Designing a minibinder against ribosomal protein L29

The target was L29 from Desulforamulus, a protein of the large (50S) ribosomal subunit. The binder was a 93-residue minibinder.

Target sequence: MIRFLAEVKGMNREELDRAIEDTKLEIYRLKYQLGETVAIKKEREIHKRLRELQILHYWQLEILKRLDKE

Starting binder sequence: DIEELIKLFMELIFFLEELAEGSEELDELAEQVFEIFDEIWEEEHINEEEITERLESIFSRARRAVSSGELTSEQFQRIQQLLERIRDKILSQ

In silico complex, binder last:
């Protein structure tokens, strides 16, 4: 996970914009998948992944904010 | 700097998630920690007293998990250290 944060920090604006859109799409896909899931174990795994992606998303937005101030 | 706070929350949430295999209680703790993180990010003004109380509740639940055998003493000590650092960081702002 810490490597994950460092990778975002090294992105240029174009890379970051793409990464943000990819993250938003994956969050959307998992939320859709959650609505179709009938297995409790699978549901918990999806929730776990959603938490991780939301943390990544907030970090991406923080880095975007820093780049926009430059 | 908000970067250290993000790292502390992330480290705690991922540690709890790693330990939560087969434990509904530990998964709920991870969700509670995440909810605090999410609120700090979304709210323009946070209630430090309320946040501290919620962190203390998480600490108490983790201590009970040691008694129930869901956590080892070493795992609890790491959770305690992360919670204390998070609290200190929040209160220093």
């Amino acid at each position: 996970m810490i490597r994950f944060l460092a990778e975002v920090k090294g992105m240029n604006r174009e890379e970051l914009d793409r990464a943000i859109e990819d993250t938003k799409l994956e969050i959307y896909r998992l939320k859709y998948q959650l609505g179709e899931t009938v297995a409790i174990k699978k549901e918990r795994e999806i929730h776990k992944r959603l938490r991780e992606l939301q943390i990544l998303h907030y970090w991406q937005l923080e880095i975007l904010k820093r780049l926009d101030k430059e | 700097d908000i970067e250290e706070l993000i790292k502390l929350f992330m480290e705690l949430i991922f540690f709890l998630e790693e330990l939560a295999e087969g434990s509904e209680e530990l998964d709920e703790l991870a969700e509670q920690v995440f909810e605090i993180f999410d609120e700090i990010w979304e709210e323009e003004h946070i209630n430090e007293e309320e946040i501290t109380e919620r962190l203390e509740s998480i600490f108490s639940r983790a201590r009970r998990a040691v008694s129930s055998g869901e956590l080892t003493s070493e795992q609890f000590q790491r959770i305690q250290q992360l919670l204390e650092r998070i609290r200190d960081k929040i209160l220093s702002q």

The site on the target was mostly helical. Ile55, Tyr58 and Trp59 formed a hydrophobic patch, with Met1 and Leu5 nearby, flanked by Arg44, Lys48 and Arg51 on one side and Arg66 on the other. The binder covered it with its first two helices.

All structures and binding effects described here were computed, not measured. Each variant was compared with the parent, meaning the best design up to that point.

The first variant combined I13V, E17D and D27E. Binder Ile13 had rested on target Ile55, Glu17 had reached Lys48 and Arg51, and Asp27 had paired with Arg51. Computed binding went up, and this variant became the parent. Val13 touched both Arg51 and Ile55, Asp17 kept the salt bridge to Arg51, and Glu27 reached Arg44. These changes in length may have improved the fit, although none could be credited alone.

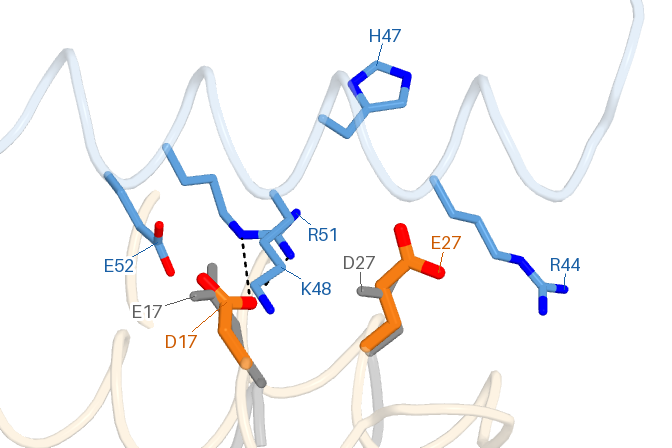
E17D and D27E are shown near target Arg44, Lys48 and Arg51, with old side chains gray, new ones orange and target residues blue. Throughout, dashed lines are the polar contacts of just the one model drawn; the text goes by what most predictions agree on, which may be fewer bonds.

Next came F14A, A30R and F34Q. Phe14 had lain against target Met1 and Glu52, Ala30 had grazed Arg51, and Phe34 had covered Arg51, Gln54 and Ile55. The calculation strongly disfavored the variant and found no reliable complex. Losing two aromatic rings while placing a positive charge beside Arg51 was a plausible cause.

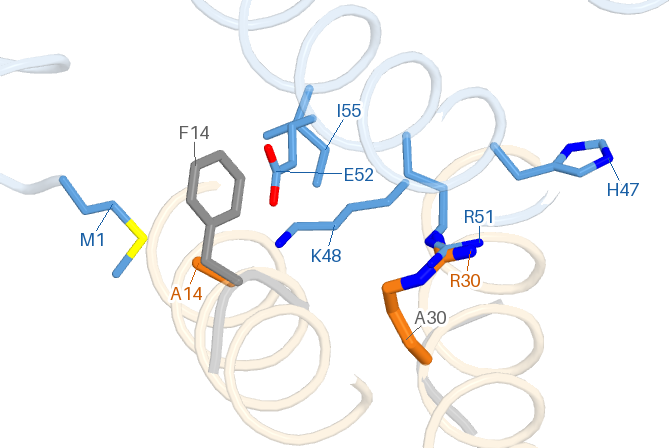
F14A and A30R are laid onto the parent's pose near target Met1, Arg51 and Glu52.

M10Q replaced a methionine that touched target Met1, Leu5 and Ile55. The change was predicted to boost binding and was carried forward. Gln10 stayed against Ile55 and formed a hydrogen bond to Trp59, while binder Lys7 shifted from Leu5 to Trp59. A polar partner for the tryptophan ring apparently outweighed the hydrophobic contacts given up.

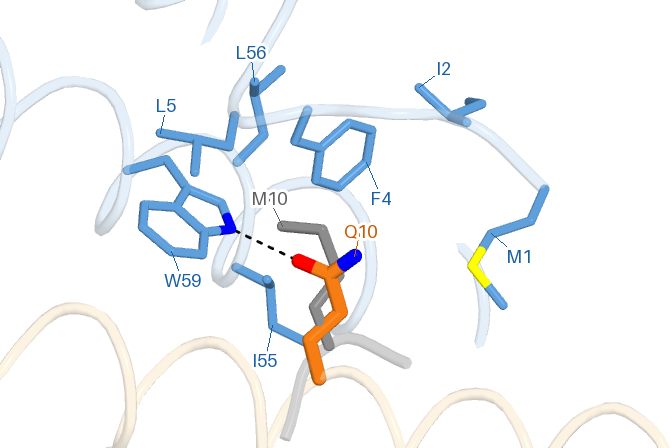
M10Q is shown among target Met1, Leu5, Ile55 and Trp59.

V13E, G22Y and E27W were made together. Val13 had touched target Arg51 and Ile55, Gly22 had brushed Arg44, and Glu27 in this parent met Arg44 and also paired with Arg51. The modelled interface deteriorated sharply. Glu13 took up a salt bridge to Arg51, Trp27 spread over Arg44, His47 and Arg51, and Tyr22 found no lasting partner. Binder Phe34 lost Ile55, suggesting that a charge beside the hydrophobic patch, or the added bulk, disturbed the packing.

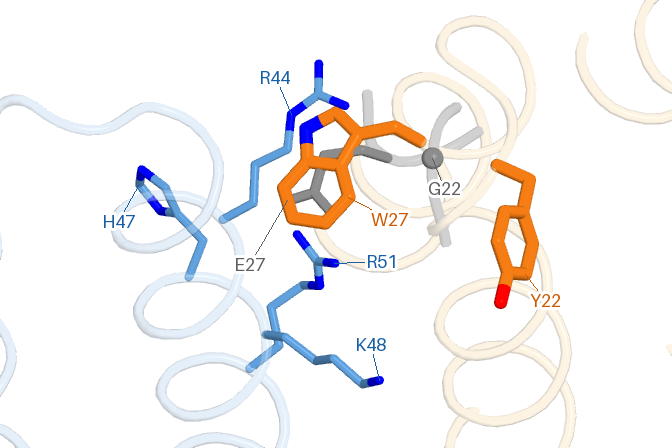
E27W and G22Y are shown with target Arg44, His47, Lys48 and Arg51.

D1N, E3L and E31R replaced three acidic residues. Asp1 had just reached target Arg66, Glu3 had bridged to Arg66 while touching Leu5 and Trp59, and Glu31 had paired with Arg51. Computed binding went down. Leu3 lay against Trp59, Glu62 and Arg66, Asn1 had no consistent contact, and Arg31 only skimmed Arg51. The lost charge pairing probably mattered.

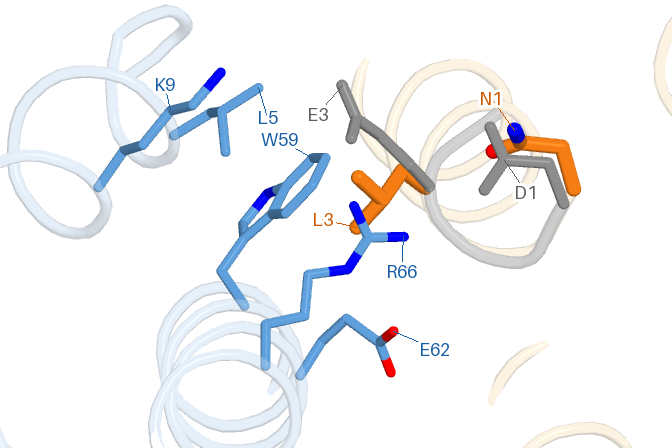
E3L and D1N are shown near target Leu5, Trp59, Glu62 and Arg66.

Another variant carried E3K, E24R and D38P. Glu3 and Glu24 had formed salt bridges to target Arg66 and Arg44, respectively, and Asp38 had hydrogen-bonded to Tyr58. This set was predicted to be very harmful, leaving the binder's placement uncertain. The reversed charges could have repelled the arginines, and proline could have distorted the second helix.

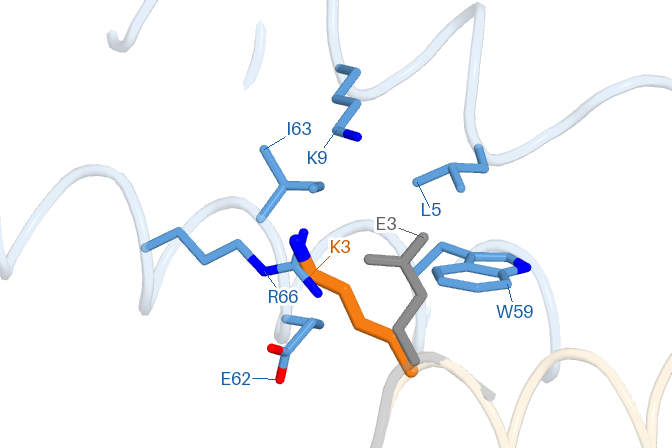
E3K is laid onto the parent's pose near target Lys9, Trp59 and Arg66.

E21G removed a loop side chain that had no persistent contact with the target. It was predicted to be harmless, but brought no clear gain and was not kept. Gly21 also stayed free, and a new backbone hydrogen bond from neighboring Gly22 to target Arg44 evidently added little.

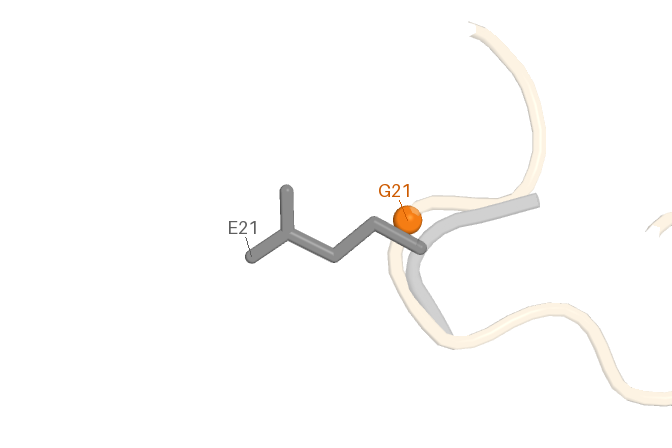
E21G is shown with no target residue close enough to be drawn.

V13Y exchanged the valine lying against target Arg51 and Ile55 for an aromatic residue. Computed binding fell steeply. Tyr13 touched the same residues, but the salt bridges from Asp17 to Arg51 and from Glu24 to Arg44 disappeared. The ring was probably too large to let the helices settle closely.

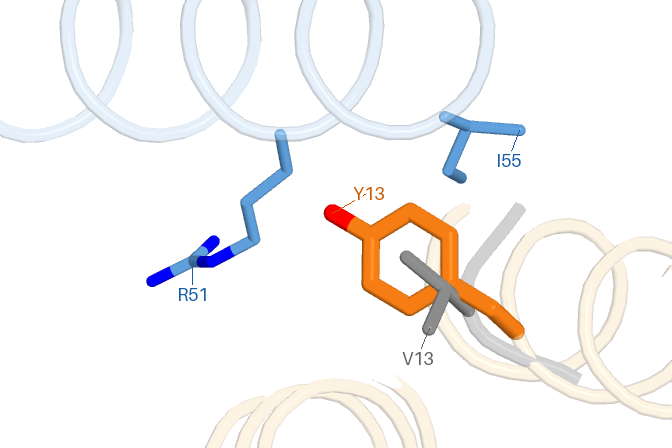
V13Y is shown beside target Arg51 and Ile55.

W41G removed a tryptophan that covered target Tyr58, Leu61 and Glu62. The change was predicted to diminish binding. Gly41 scarcely reached Tyr58, and a new backbone hydrogen bond from Asp38 to that tyrosine did not compensate. The broad ring likely supplied useful packing, and glycine may also have loosened the helix.

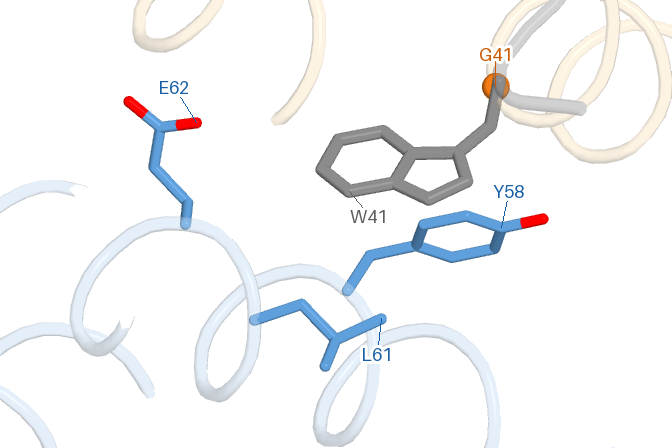
W41G is shown facing target Tyr58, Leu61 and Glu62.

Q10V, V13Q and E31W altered the residues that, respectively, hydrogen-bonded to target Trp59, lay against Arg51 and Ile55, and paired with Arg51. The variant was heavily disfavored by the calculation. Val10 met Phe4 and Leu5 instead, Gln13 retained only Ile55, and Trp31 leaned on His47 and Arg51. The new packing seemingly could not replace the hydrogen bond and salt bridge.

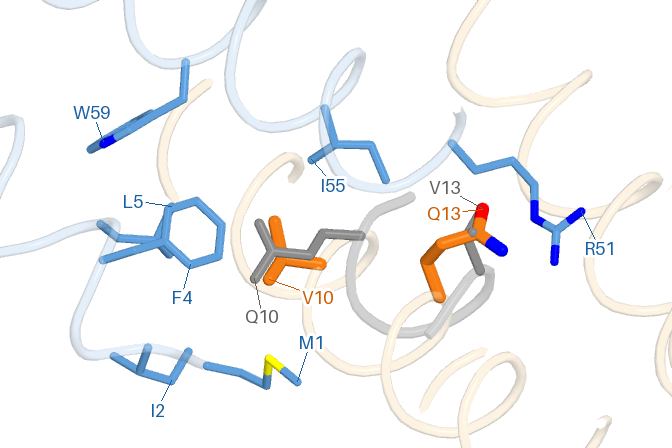
Q10V and V13Q are shown with target Phe4, Leu5, Arg51, Ile55 and Trp59.

V13A trimmed the valine that contacted target Arg51 and Ile55. This was predicted to be very harmful, and no dependable binding arrangement emerged. Alanine presumably left a cavity. Together with the tyrosine result, this suggested a narrow size requirement at position 13.

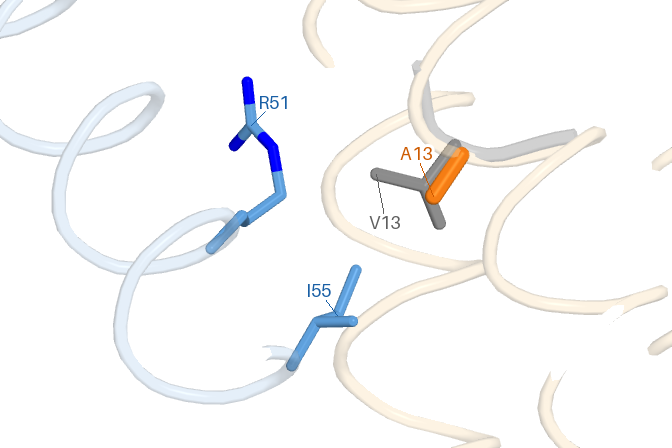
V13A is laid onto the parent's pose beside target Arg51 and Ile55.

I6L, D17Y and A30L were then combined. Ile6 had touched target Trp59, Asp17 had met Lys48 and paired with Arg51, and Ala30 had lain at the fringe of Arg51. Computed binding dropped greatly, and the complex could not be modelled with confidence. Removing an acid and crowding Arg51 might explain this, but the changes were not separated.

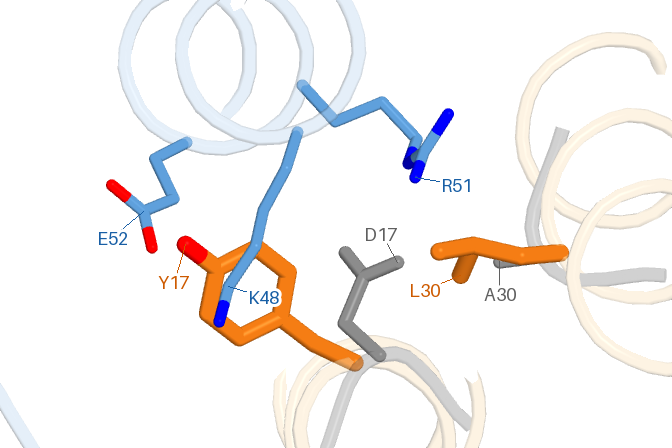
D17Y and A30L are laid onto the parent's pose near target Lys48, Arg51 and Glu52.

D1R reversed the charge of the binder's first residue, which had only glancing contact with target Arg66. The modelled interface deteriorated. Arg1 held no stable contact, and binder Glu3 lost Leu5. Repulsion from Arg66 was possible, although the contacts explained little.

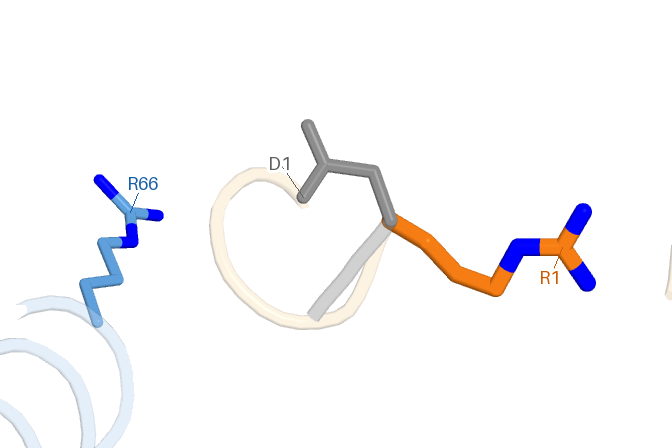
D1R is shown near target Arg66.

E24Q neutralized the glutamate that formed a salt bridge with target Arg44. Computed binding was essentially unchanged, and the parent was retained. Gln24 merely brushed Arg44, so this peripheral bridge appeared dispensable, perhaps because binder Glu27 also lay near that arginine.

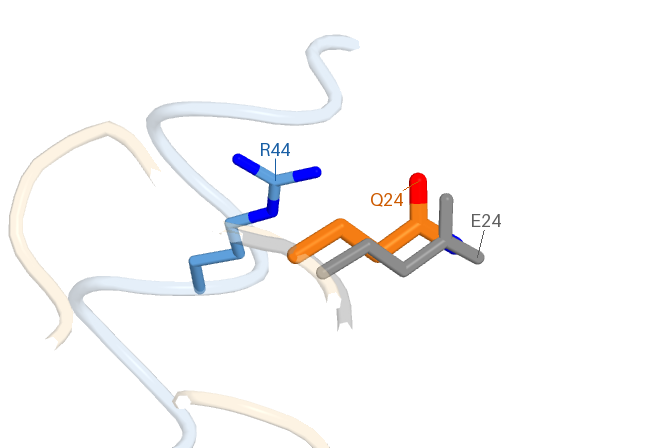
E24Q is shown near target Arg44.

I6M replaced the isoleucine resting on target Trp59. The calculation favored the change, and the variant became the parent. Met6 kept Trp59 and also reached Tyr58, although binder Ile2 lost contact with Glu62. The longer, flexible side chain probably fitted the two aromatic rings better than a branched one.

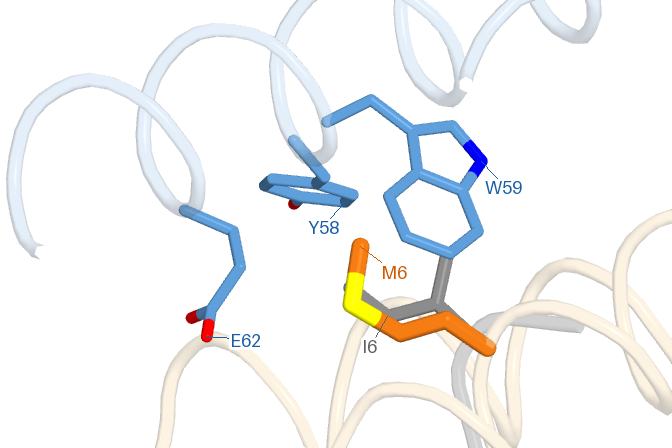
I6M is shown with target Tyr58, Trp59 and Glu62.

E18P changed a first-helix residue with no regular partner on the target. It was predicted to diminish binding. Pro18 likewise made no lasting contact. Binder Glu21 gained a salt bridge to target Lys48, but Asp17 lay close to the like-charged Glu52. Proline, lacking a backbone amide hydrogen, may have distorted the helix.

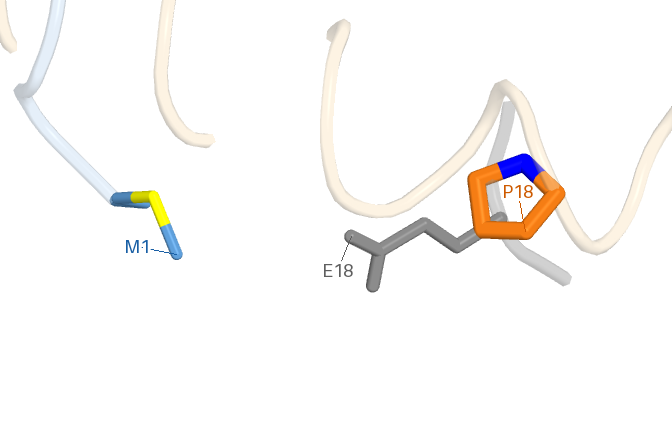
E18P is shown with target Met1.

E3W, E18T and A30W followed. Glu3 had touched target Leu5 and Trp59 and paired with Arg66, Glu18 had been free of the target, and Ala30 had grazed Arg51. The calculation strongly disfavored the set and gave no trustworthy complex. The lost salt bridge or crowding by the tryptophans could have been responsible.

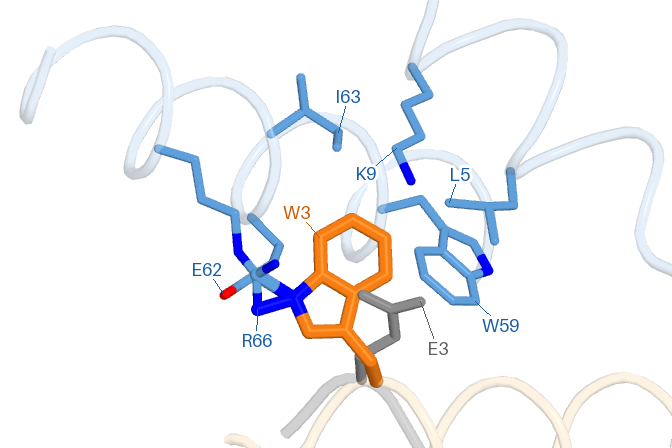
E3W is laid onto the parent's pose near target Leu5, Trp59 and Arg66.

Q10L replaced the glutamine that touched target Ile55 and hydrogen-bonded to Trp59. Computed binding went down sharply. Leu10 contacted Leu5 and Ile55 but could not make the hydrogen bond, while binder Lys7 lost Trp59 and Phe14 lost Ile55. As the methionine comparison had suggested, hydrophobic contact alone seemed a poor substitute for the amide.

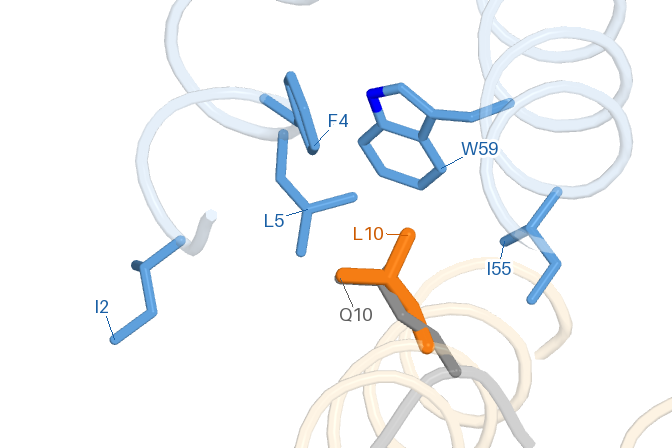
Q10L is shown among target Leu5, Ile55 and Trp59.

The best design overall carried I6M, M10Q, I13V, E17D and D27E. It was predicted to bind far better than the starting design, with a confidently modelled interface.

Final binder sequence: DIEELMKLFQELVFFLDELAEGSEELEELAEQVFEIFDEIWEEEHINEEEITERLESIFSRARRAVSSGELTSEQFQRIQQLLERIRDKILSQ

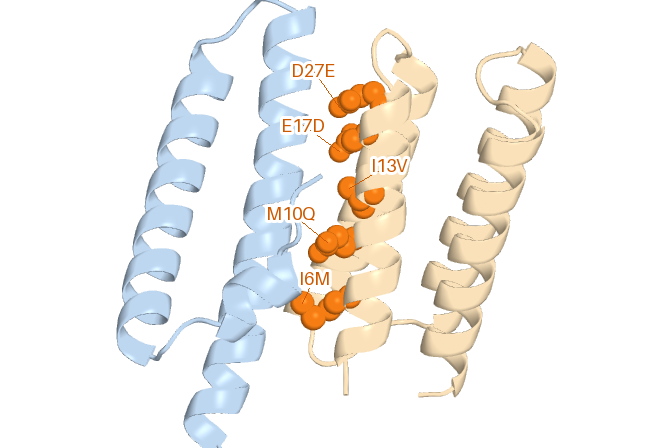
The whole final complex is shown with the target pale blue, the binder pale orange and side chains that differ from the start as orange spheres.

The predictions favored a closely fitted cover for target Ile55, Tyr58 and Trp59. Single changes supported a flexible methionine at binder position 6, a hydrogen-bonding glutamine at 10, a compact valine at 13 and a broad tryptophan at 41. Phe14, Phe34 and Phe37 completed the modelled packing, and Asp38 and Glu42 hydrogen-bonded to Tyr58, although none of these was tested alone.

Around that center, the predictions favored acids, with binder Asp17, Glu27 and Glu31 facing target Arg51 and Glu3 facing Arg66. This evidence came from combined changes, and the charges at positions 21 and 24 appeared optional. The calculations argued against positive residues facing the target's arginines, proline in the binding helices, a purely hydrophobic residue at position 10, and a much larger or smaller side chain at 13.